# Changing a minibinder against the sporulation protein YqfC

The surface this binder covered on YqfC, a sporulation protein from Natroniella, was made mostly of two stretches of strand and their adjoining loops. One offered neighbouring tyrosines and isoleucines with accessible backbone groups, while the other mixed aliphatic side chains with acidic ones. The binder was a helical miniprotein of 91 residues, and the target sequence may represent just one domain of YqfC.

Target sequence: MGRKEEVKAKITEMFNLPQDVVLNLPRLVLIGNLDLLIENHRGIIYYSPELIKVRIYHGLILIEGSELLIEELDKDTIVINGVLNDFSFKLD

Starting binder: SYEEMKKAFRESPEKSQEIMSTLFEISKNGEEGYEKFAEALKKLKPFVEFMGDKEVIELYEELKKLKSYDDRKKGSNKFLALVVNKLNEEN

Here is the predicted structure of the unmutated complex.
Amino acid sequence: MGRKEEVKAKITEMFNLPQDVVLNLPRLVLIGNLDLLIENHRGIIYYSPELIKVRIYHGLILIEGSELLIEELDKDTIVINGVLNDFSFKLD
Amino acid sequence: SYEEMKKAFRESPEKSQEIMSTLFEISKNGEEGYEKFAEALKKLKPFVEFMGDKEVIELYEELKKLKSYDDRKKGSNKFLALVVNKLNEEN
């Protein structure tokens, strides 16, 4: 078990939550309005310099801005750079 | 078929992540230099031909002409965006 998964497991124990509920939540980290890191995503379904749509377990995250660029993309993580104007959740 | 791939992309988070990660990795390696960019384009050619989409083919041909790092980076991201949007279109 990696360090990230160990921490997630301890959070689950501390709050008496089912581990699959905690592990299915996206984690968003904003650095100002310039960088957005999304963990635990389920893919990109729309990509443009003005709008990126990211699927998550419970729905979609809509990211609006200008000069939006995907800097990193792997199974677990998306890093978006640009001028971020707004983001919203469209939940199932 | 291409329509089956589009459906899988829209309906399967695992398949969409796999396709996107592969395309992103190829594009990112291509940004490191013109020779690596040309190699990335060569690897993408079968995929572009499989899609058969006029806009994707046209952008692919424009990518071959890009020389500077900044142009290759912008072009690669534009290509990725076009592919994502095409795979998520409903027909």
């Amino acid at each position: 078990m990696g360090r990230k998964e160990e921490v997630k497991a301890k959070i689950t124990e501390m709050f008496n939550l089912p581990q699959d509920v905690v592990l299915n939540l996206p984690r968003l980290v904003l650095i100002g309005n310039l960088d957005l890191l999304i963990e635990n995503h389920r893919g990109i379904i729309y990509y443009s310099p003005e709008l990126i749509k990211v699927r998550i377990y419970h729905g979609l995250i809509l990211i609006e801005g200008s000069e939006l660029l995907i800097e990193e993309l792997d199974k677990d993580t998306i890093v978006i750079n640009g001028v971020l104007n707004d983001f919203s959740f469209k939940l199932d | 078929s291409y329509e089956e791939m589009k459906k899988a992309f829209r309906e399967s988070p695992e398949k969409s992540q796999e396709i996107m990660s592969t395309l992103f990795e190829i594009s990112k390696n291509g940004e490191e230099g013109y020779e690596k960019f040309a190699e990335a384009l060569k690897k993408l050619k079968p995929f572009v031909e499989f899609m058969g989409d006029k806009e994707v083919i046209e952008l692919y041909e424009e990518l071959k002409k890009l020389k500077s790092y900044d142009d290759r980076k912008k072009g690669s991201n534009k290509f990725l965006a076009l592919v994502v949007n095409k795979l998520n279109e409903e027909n």

In the starting model, binder helix 2 reached from target H41 and R42 across to I70, E72 and L73. Binder helix 5 lay along target I44 to Y47 and also met L69 and E71. All structures and effects on binding described here were computed, and none was measured.

## Round 1: Q17N

Binder Q17, on helix 2, rested against target H41 and R42 and hydrogen-bonded to the H41 backbone. As for Q17N, the binder ended up with about the same predicted binding as before, and the change was not kept.

The shorter amide bonded to the backbone of target G43 and K75 instead. Trading backbone partners probably left little net difference.

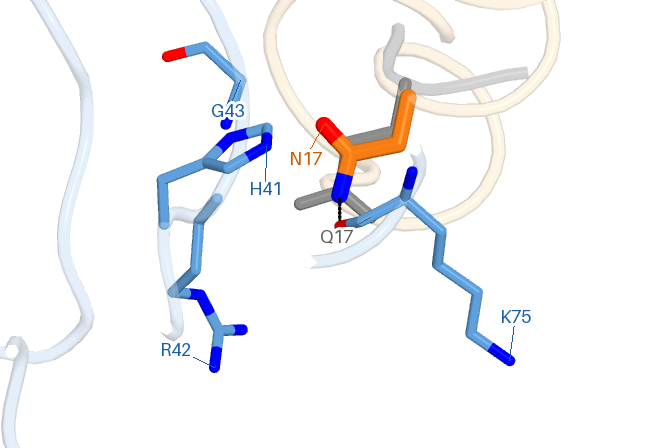
Q17N is shown with the old side chain in gray, the new one in orange, and target H41, R42, G43 and K75 in blue. Here and below, any dashes link polar atoms that lie close in one sampled model; a bond that most other predictions lack is treated as absent in the text.

## Round 2: S21D+N85S

Binder S21, on helix 2, only grazed target L73, D74 and K75. N85, on helix 5, lay against target Y46 and hydrogen-bonded to the Y47 backbone. Carrying S21D+N85S, the binder was predicted to attach far less firmly than the starting design.

No reliable bound arrangement emerged. Aspartate may have been repelled by target D74, and serine may have been too short to reach the backbone, but the effects could not be separated.

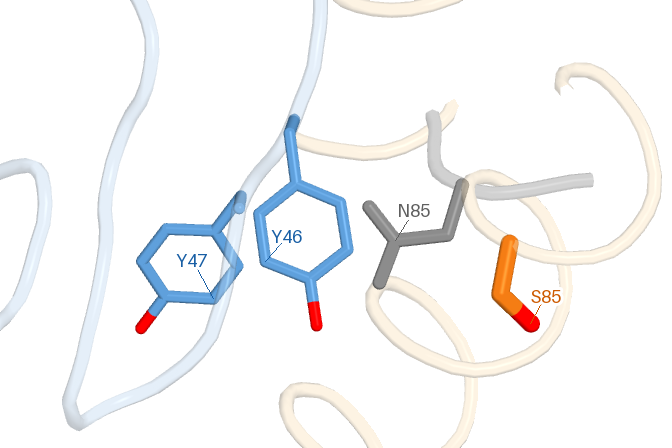
N85S is shown beside target Y46 and Y47.

## Round 3: R10W+F24N

Binder R10, on helix 1, brushed target R55, while F24, on helix 2, sat against target I70, E72 and L73. As long as R10W+F24N was included, the binder was expected to underperform the starting design.

The model could not place it with confidence. Replacing an aromatic ring with a small amide plausibly uncovered a hydrophobic patch, although the bulky tryptophan could also have contributed.

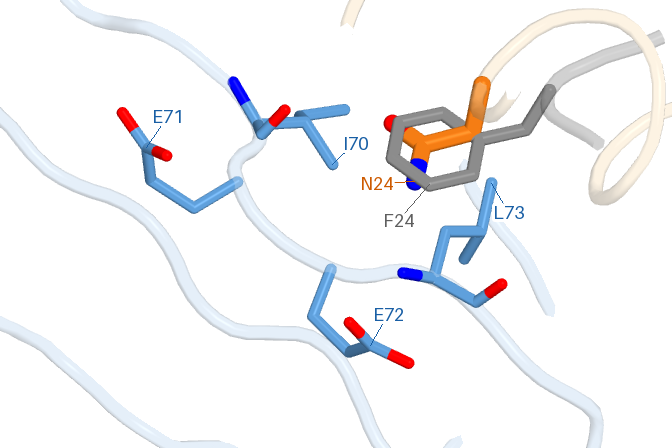
F24N is shown with target I70, E71, E72 and L73.

## Round 4: A81M+N88S

On binder helix 5, A81 touched target Y47, and N88 met target I45 and hydrogen-bonded to its backbone. With A81M+N88S, modelled binding ended up about where it had been, so the starting design stayed.

Methionine extended past target Y47 to S48 and P49, and serine preserved the I45 interactions. Binder V84, however, lost contact with target I44, so gains and losses may have cancelled.

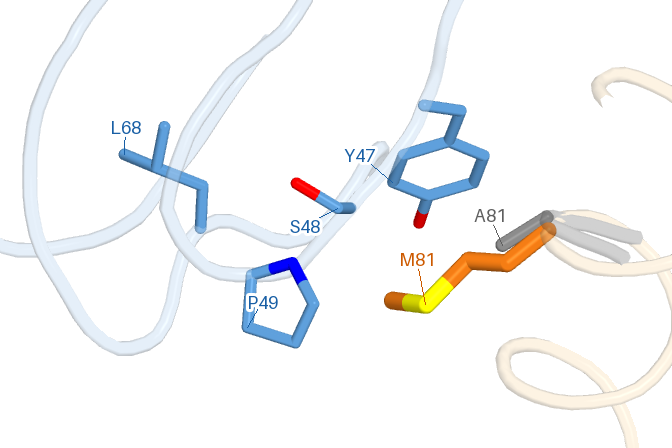
A81M is shown near target Y47, S48, P49 and L68.

## Round 5: Q17L+A81I

Binder Q17 contacted target H41 and R42, bonding to the H41 backbone, and A81 sat against target Y47. Carrying Q17L+A81I, the binder was predicted to hold the target less firmly.

Its position on the target was uncertain. A leucine side chain cannot hydrogen-bond, and beta-branched isoleucine can fit awkwardly in a helix, so either change could have been responsible.

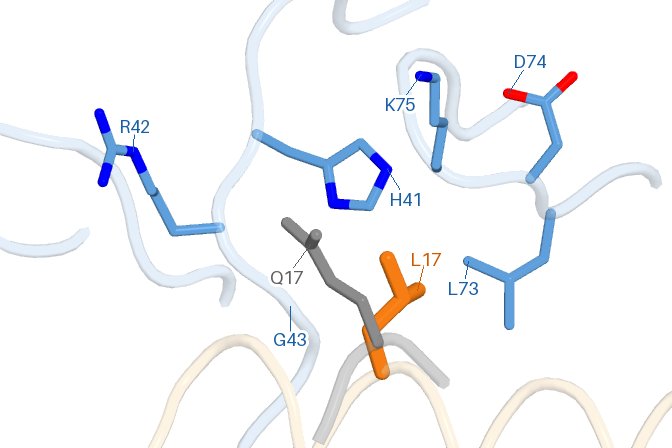
Q17L is shown among target H41, R42, G43, L73, D74 and K75.

## Round 6: P13L+A81L

Binder P13, on helix 2, leaned on target R42, and A81 offered its methyl group to target Y47. With P13L+A81L included, the binder was expected to fall far short of the starting design.

There was no dependable complex to inspect. Losing proline might have altered the beginning of helix 2, or either leucine might have fitted poorly. Size alone at position 81 seemed an unlikely cause, since methionine had been accommodated in round 4.

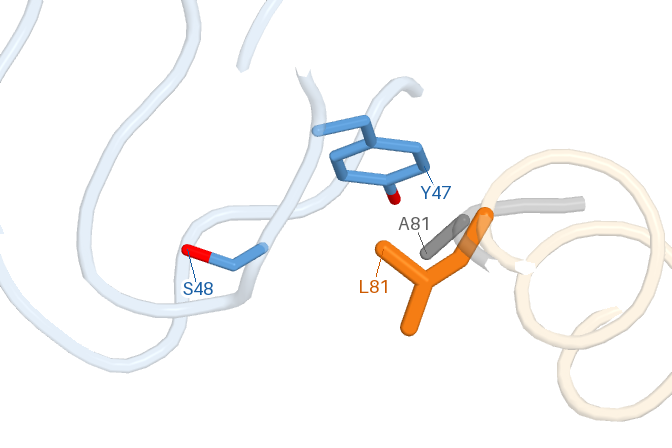
A81L is shown next to target Y47 and S48.

## Round 7: N77V

Binder N77, on helix 5, hydrogen-bonded to target Y47 and lay against L69. As for N77V, the binder ended up with far worse predicted binding.

The new contacts could not be established. Valine has no polar side-chain group to offer the tyrosine, which suggested that the hydrogen bond mattered, though its branched shape may also have hurt.

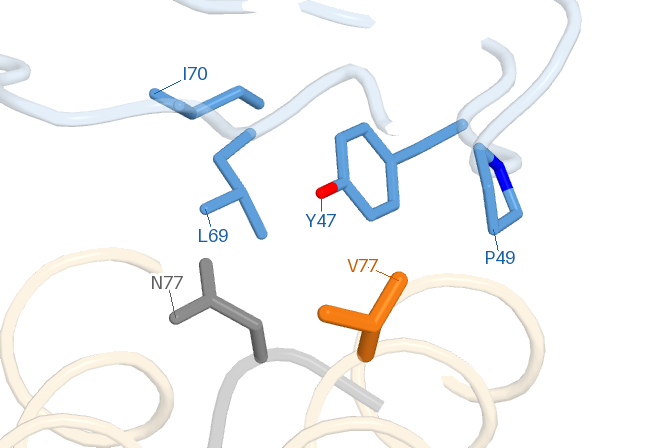
N77V is shown with target Y47, P49, L69 and I70.

## Round 8: K73Y

Binder K73, on helix 5, formed a salt bridge with target E71. Carrying K73Y, the binder was computed to attach less firmly.

No trustworthy placement was found. The simplest inference was that a neutral aromatic ring could not replace a positive charge beside this acidic strand.

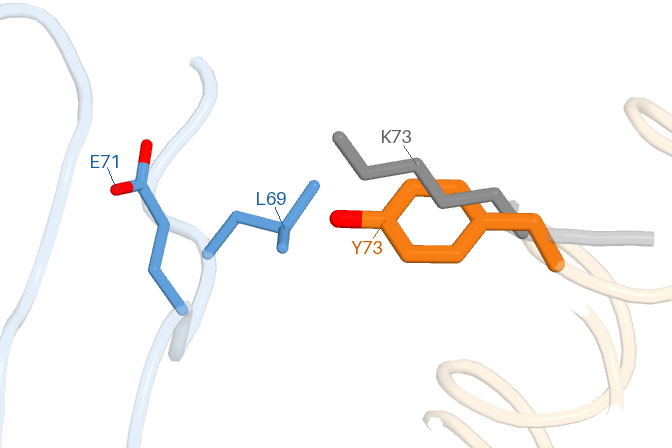
K73Y is shown near target L69 and E71.

## Round 9: F24I+K28N

On binder helix 2, F24 covered target I70, E72 and L73, and K28 made a salt bridge with E72. As long as F24I+K28N was present, the binder was predicted to trail the starting design.

The bound geometry remained unresolved. Isoleucine offers less surface than phenylalanine and asparagine lacks lysine's charge, so either loss, or both, could have accounted for the result.

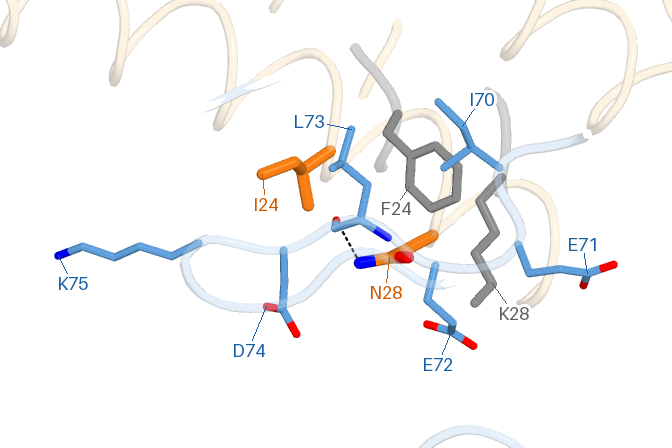
F24I+K28N is shown along target I70 to K75.

## Round 10: V84N

Binder V84, on helix 5, nestled against target I44, I45, Y46 and Y47. With V84N, the binder ended up binding about as well as before in the prediction, and the change was not carried forward.

Asparagine touched target I44 and hydrogen-bonded to its backbone, as binder N88 now also did. Binder S21 gained contact with target D74 and binder K28 paired with target E71, while binder L80 lost target Y47. New polar interactions apparently offset the reduced hydrophobic contact.

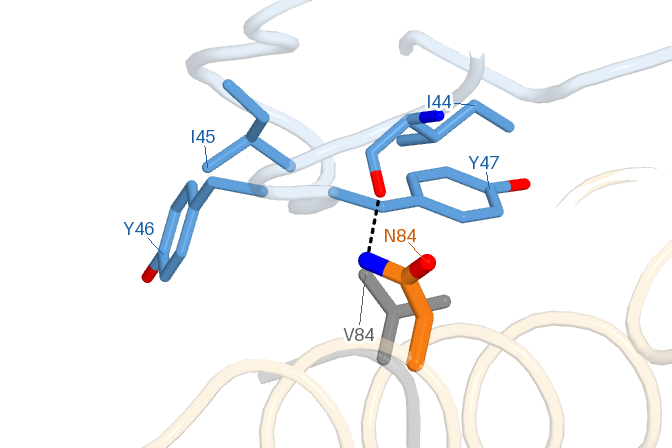
V84N is shown against target I44, I45, Y46 and Y47.

## Round 11: N85E

Binder N85 lay against target Y46 and bonded to the Y47 backbone. Carrying N85E, the binder was expected to attach less firmly than the starting design, which remained the best design so far.

The model gave no clear binding arrangement. Glutamate is longer, charged and lacks the amide's hydrogen-bond donor, so it probably suited that backbone less well.

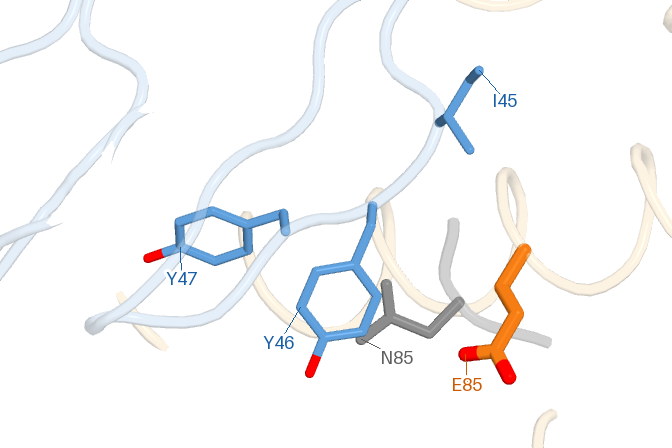
N85E is shown beside target I45, Y46 and Y47.

## Round 12: F9M+S21I

Binder F9, on helix 1, made only glancing contact with target I44, as S21 did with target L73, D74 and K75. With F9M+S21I included, the binder was predicted to outbind the starting design, and both changes were carried forward.

I21 settled against target L73, D74 and K75, whereas M9 merely skimmed target R55. Binder N88 lost its hydrogen bond to the target I45 backbone. Fuller contact at position 21 was a plausible reason for the gain, but neither change was tested alone.

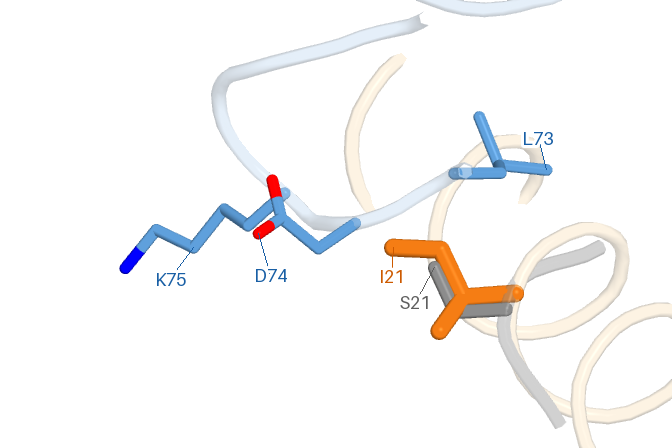
S21I is shown with target L73, D74 and K75.

## Round 13: N77H

In the best design so far, binder N77 still touched target L69 but showed no hydrogen bond to Y47. As for N77H, the binder ended up with better computed binding, and histidine was kept.

H77 hydrogen-bonded to target Y47 while staying against L69. Its ring combines polar nitrogens with a flat face, which likely suited both neighbours and fitted the poor result with valine.

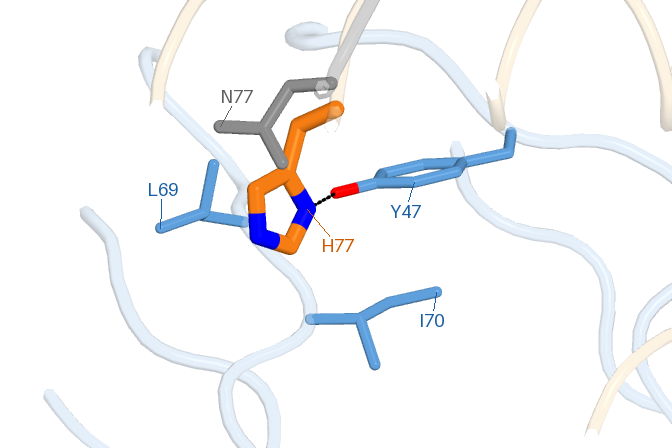
N77H is shown near target Y47, L69 and I70.

## Round 14: L80Q+A81G

Binder L80 and A81, on helix 5, both rested on target Y47. Carrying L80Q+A81G, the binder was predicted to attach far less firmly than the best design so far.

Q80 made no consistent target contact, and G81 hardly reached Y47. A salt bridge between binder E14 and target R42 also disappeared. Uncovering the tyrosine was the likely cost, perhaps compounded by glycine loosening the helix, though each change's share was unknown.

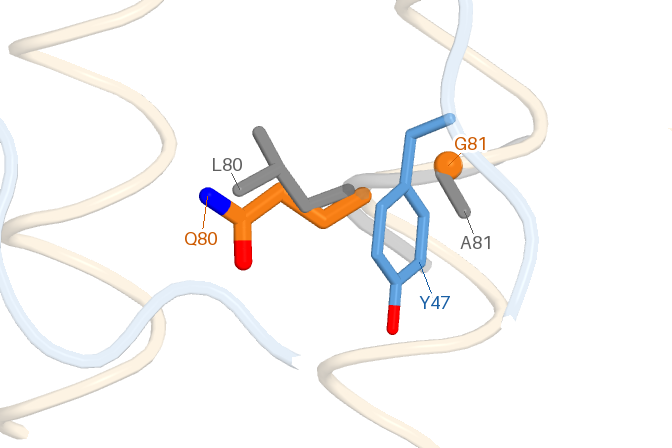
L80Q+A81G is shown beside target Y47.

## Round 15: A81Q

Binder A81 reached only Y47 on the target. As long as A81Q was included, the binder was expected to outbind the best design so far, so the change joined F9M+S21I+N77H.

Glutamine kept the Y47 contact and extended to target S48 and P49. A long side chain, unbranched near its base, probably covered this edge better. Methionine had reached the same residues without a net gain, but alongside N88S and in an earlier design.

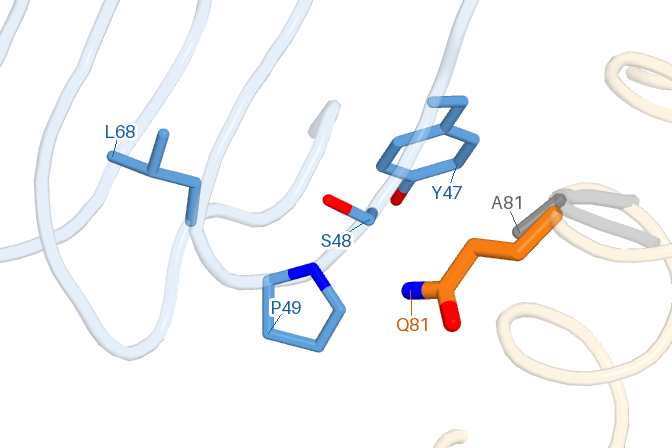
A81Q is shown with target Y47, S48, P49 and L68.

## Round 16: N85W

Binder N85 still combined contact with target Y46 and a hydrogen bond to the Y47 backbone. With N85W, predicted binding ended up worse, and asparagine stayed.

Tryptophan lay against Y46 but made no backbone bond, and binder Q81 lost contact with target P49. Together with N85E, this suggested that the position depended on a compact, well-placed amide.

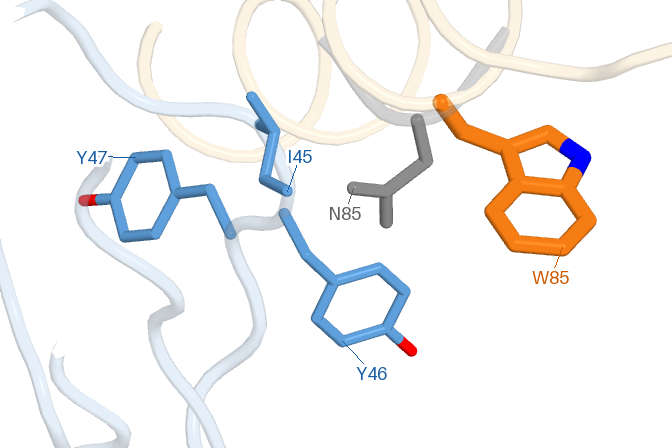
N85W is shown next to target I45, Y46 and Y47.

## Round 17: H77L

Binder H77 hydrogen-bonded to target Y47 and rested against L69. Carrying H77L, the binder was modelled as attaching far less firmly, so histidine was retained.

Leucine touched both residues but could not form the hydrogen bond. Binder K73 also lost its salt bridge to target E71, and binder Q81 lost target S48. As with valine, a purely hydrophobic side chain appeared insufficient here.

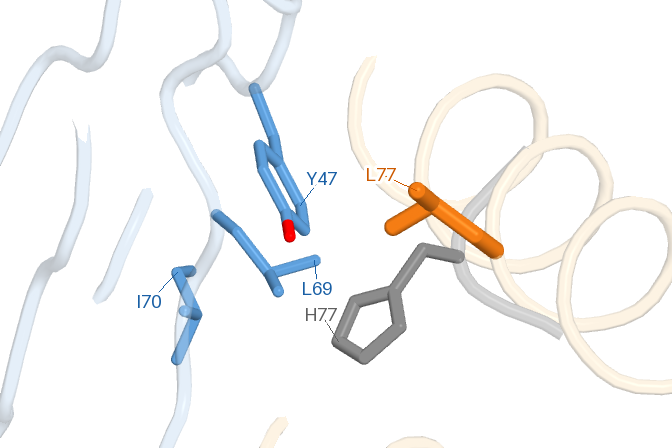
H77L is shown with target Y47, L69 and I70.

## Round 18: T22A

Binder T22, on helix 2, had no persistent contact with the target. With T22A included, the binder was predicted to track the best design so far closely, and the change was not adopted.

Alanine did not engage the target either, which presumably explained the lack of effect.

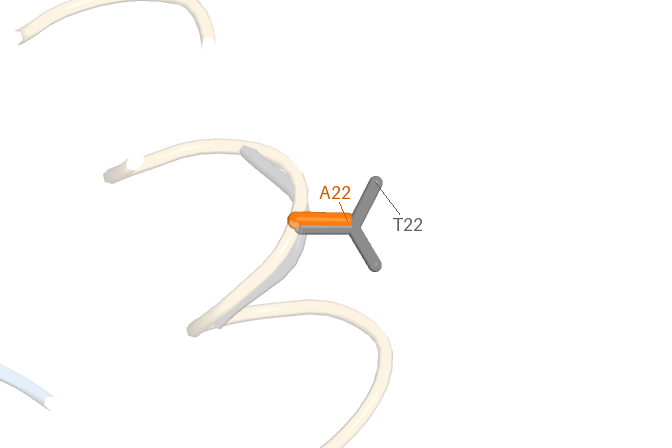
T22A is shown with no target residue close enough to be drawn.

## The resulting design

The best design overall carried F9M+S21I+N77H+A81Q. Its predicted binding was far better than that of the starting design, and its interface was modelled with confidence.

Final binder: SYEEMKKAMRESPEKSQEIMITLFEISKNGEEGYEKFAEALKKLKPFVEFMGDKEVIELYEELKKLKSYDDRKKGSHKFLQLVVNKLNEEN

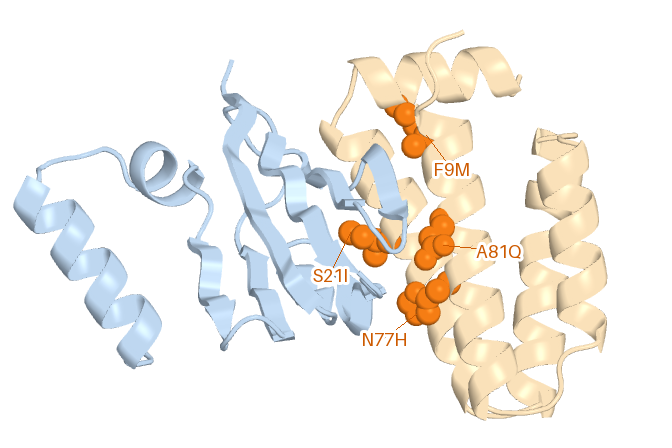
The whole final complex is shown with the target in pale blue, the binder in pale orange, and the side chains that differ from the start as orange spheres.

## What this target wants from a binder

The predictions favored surrounding target Y47 with binder helix 5. That meant a hydrogen-bonding side chain at 77, where histidine did best, leucine at 80, and glutamine at 81 reaching target S48 and P49. Binder N85 supplied a bond to the Y47 backbone. Position 84 was more forgiving, accepting either valine's hydrophobic contact or asparagine's backbone bond.

On helix 2, the favored design placed hydrophobic I21 and F24 against the target stretch from I70 to K75. It kept P13 against target R42 and R55, and an amide at 17 for loop backbone groups. Charges were complementary: binder E14 paired with target R42, and binder K28 and K73 both paired with target E71 in the final model.

The clearest things to avoid, according to the single changes, were valine or leucine at 77, glutamate or tryptophan at 85, and tyrosine in place of K73. The predictions also disfavored designs with a smaller side chain at 24, aspartate at 21, leucine at 13 or 17, glutamine at 80, or glycine, isoleucine or leucine at 81. Those came only in pairs, so the case against each one remained tentative.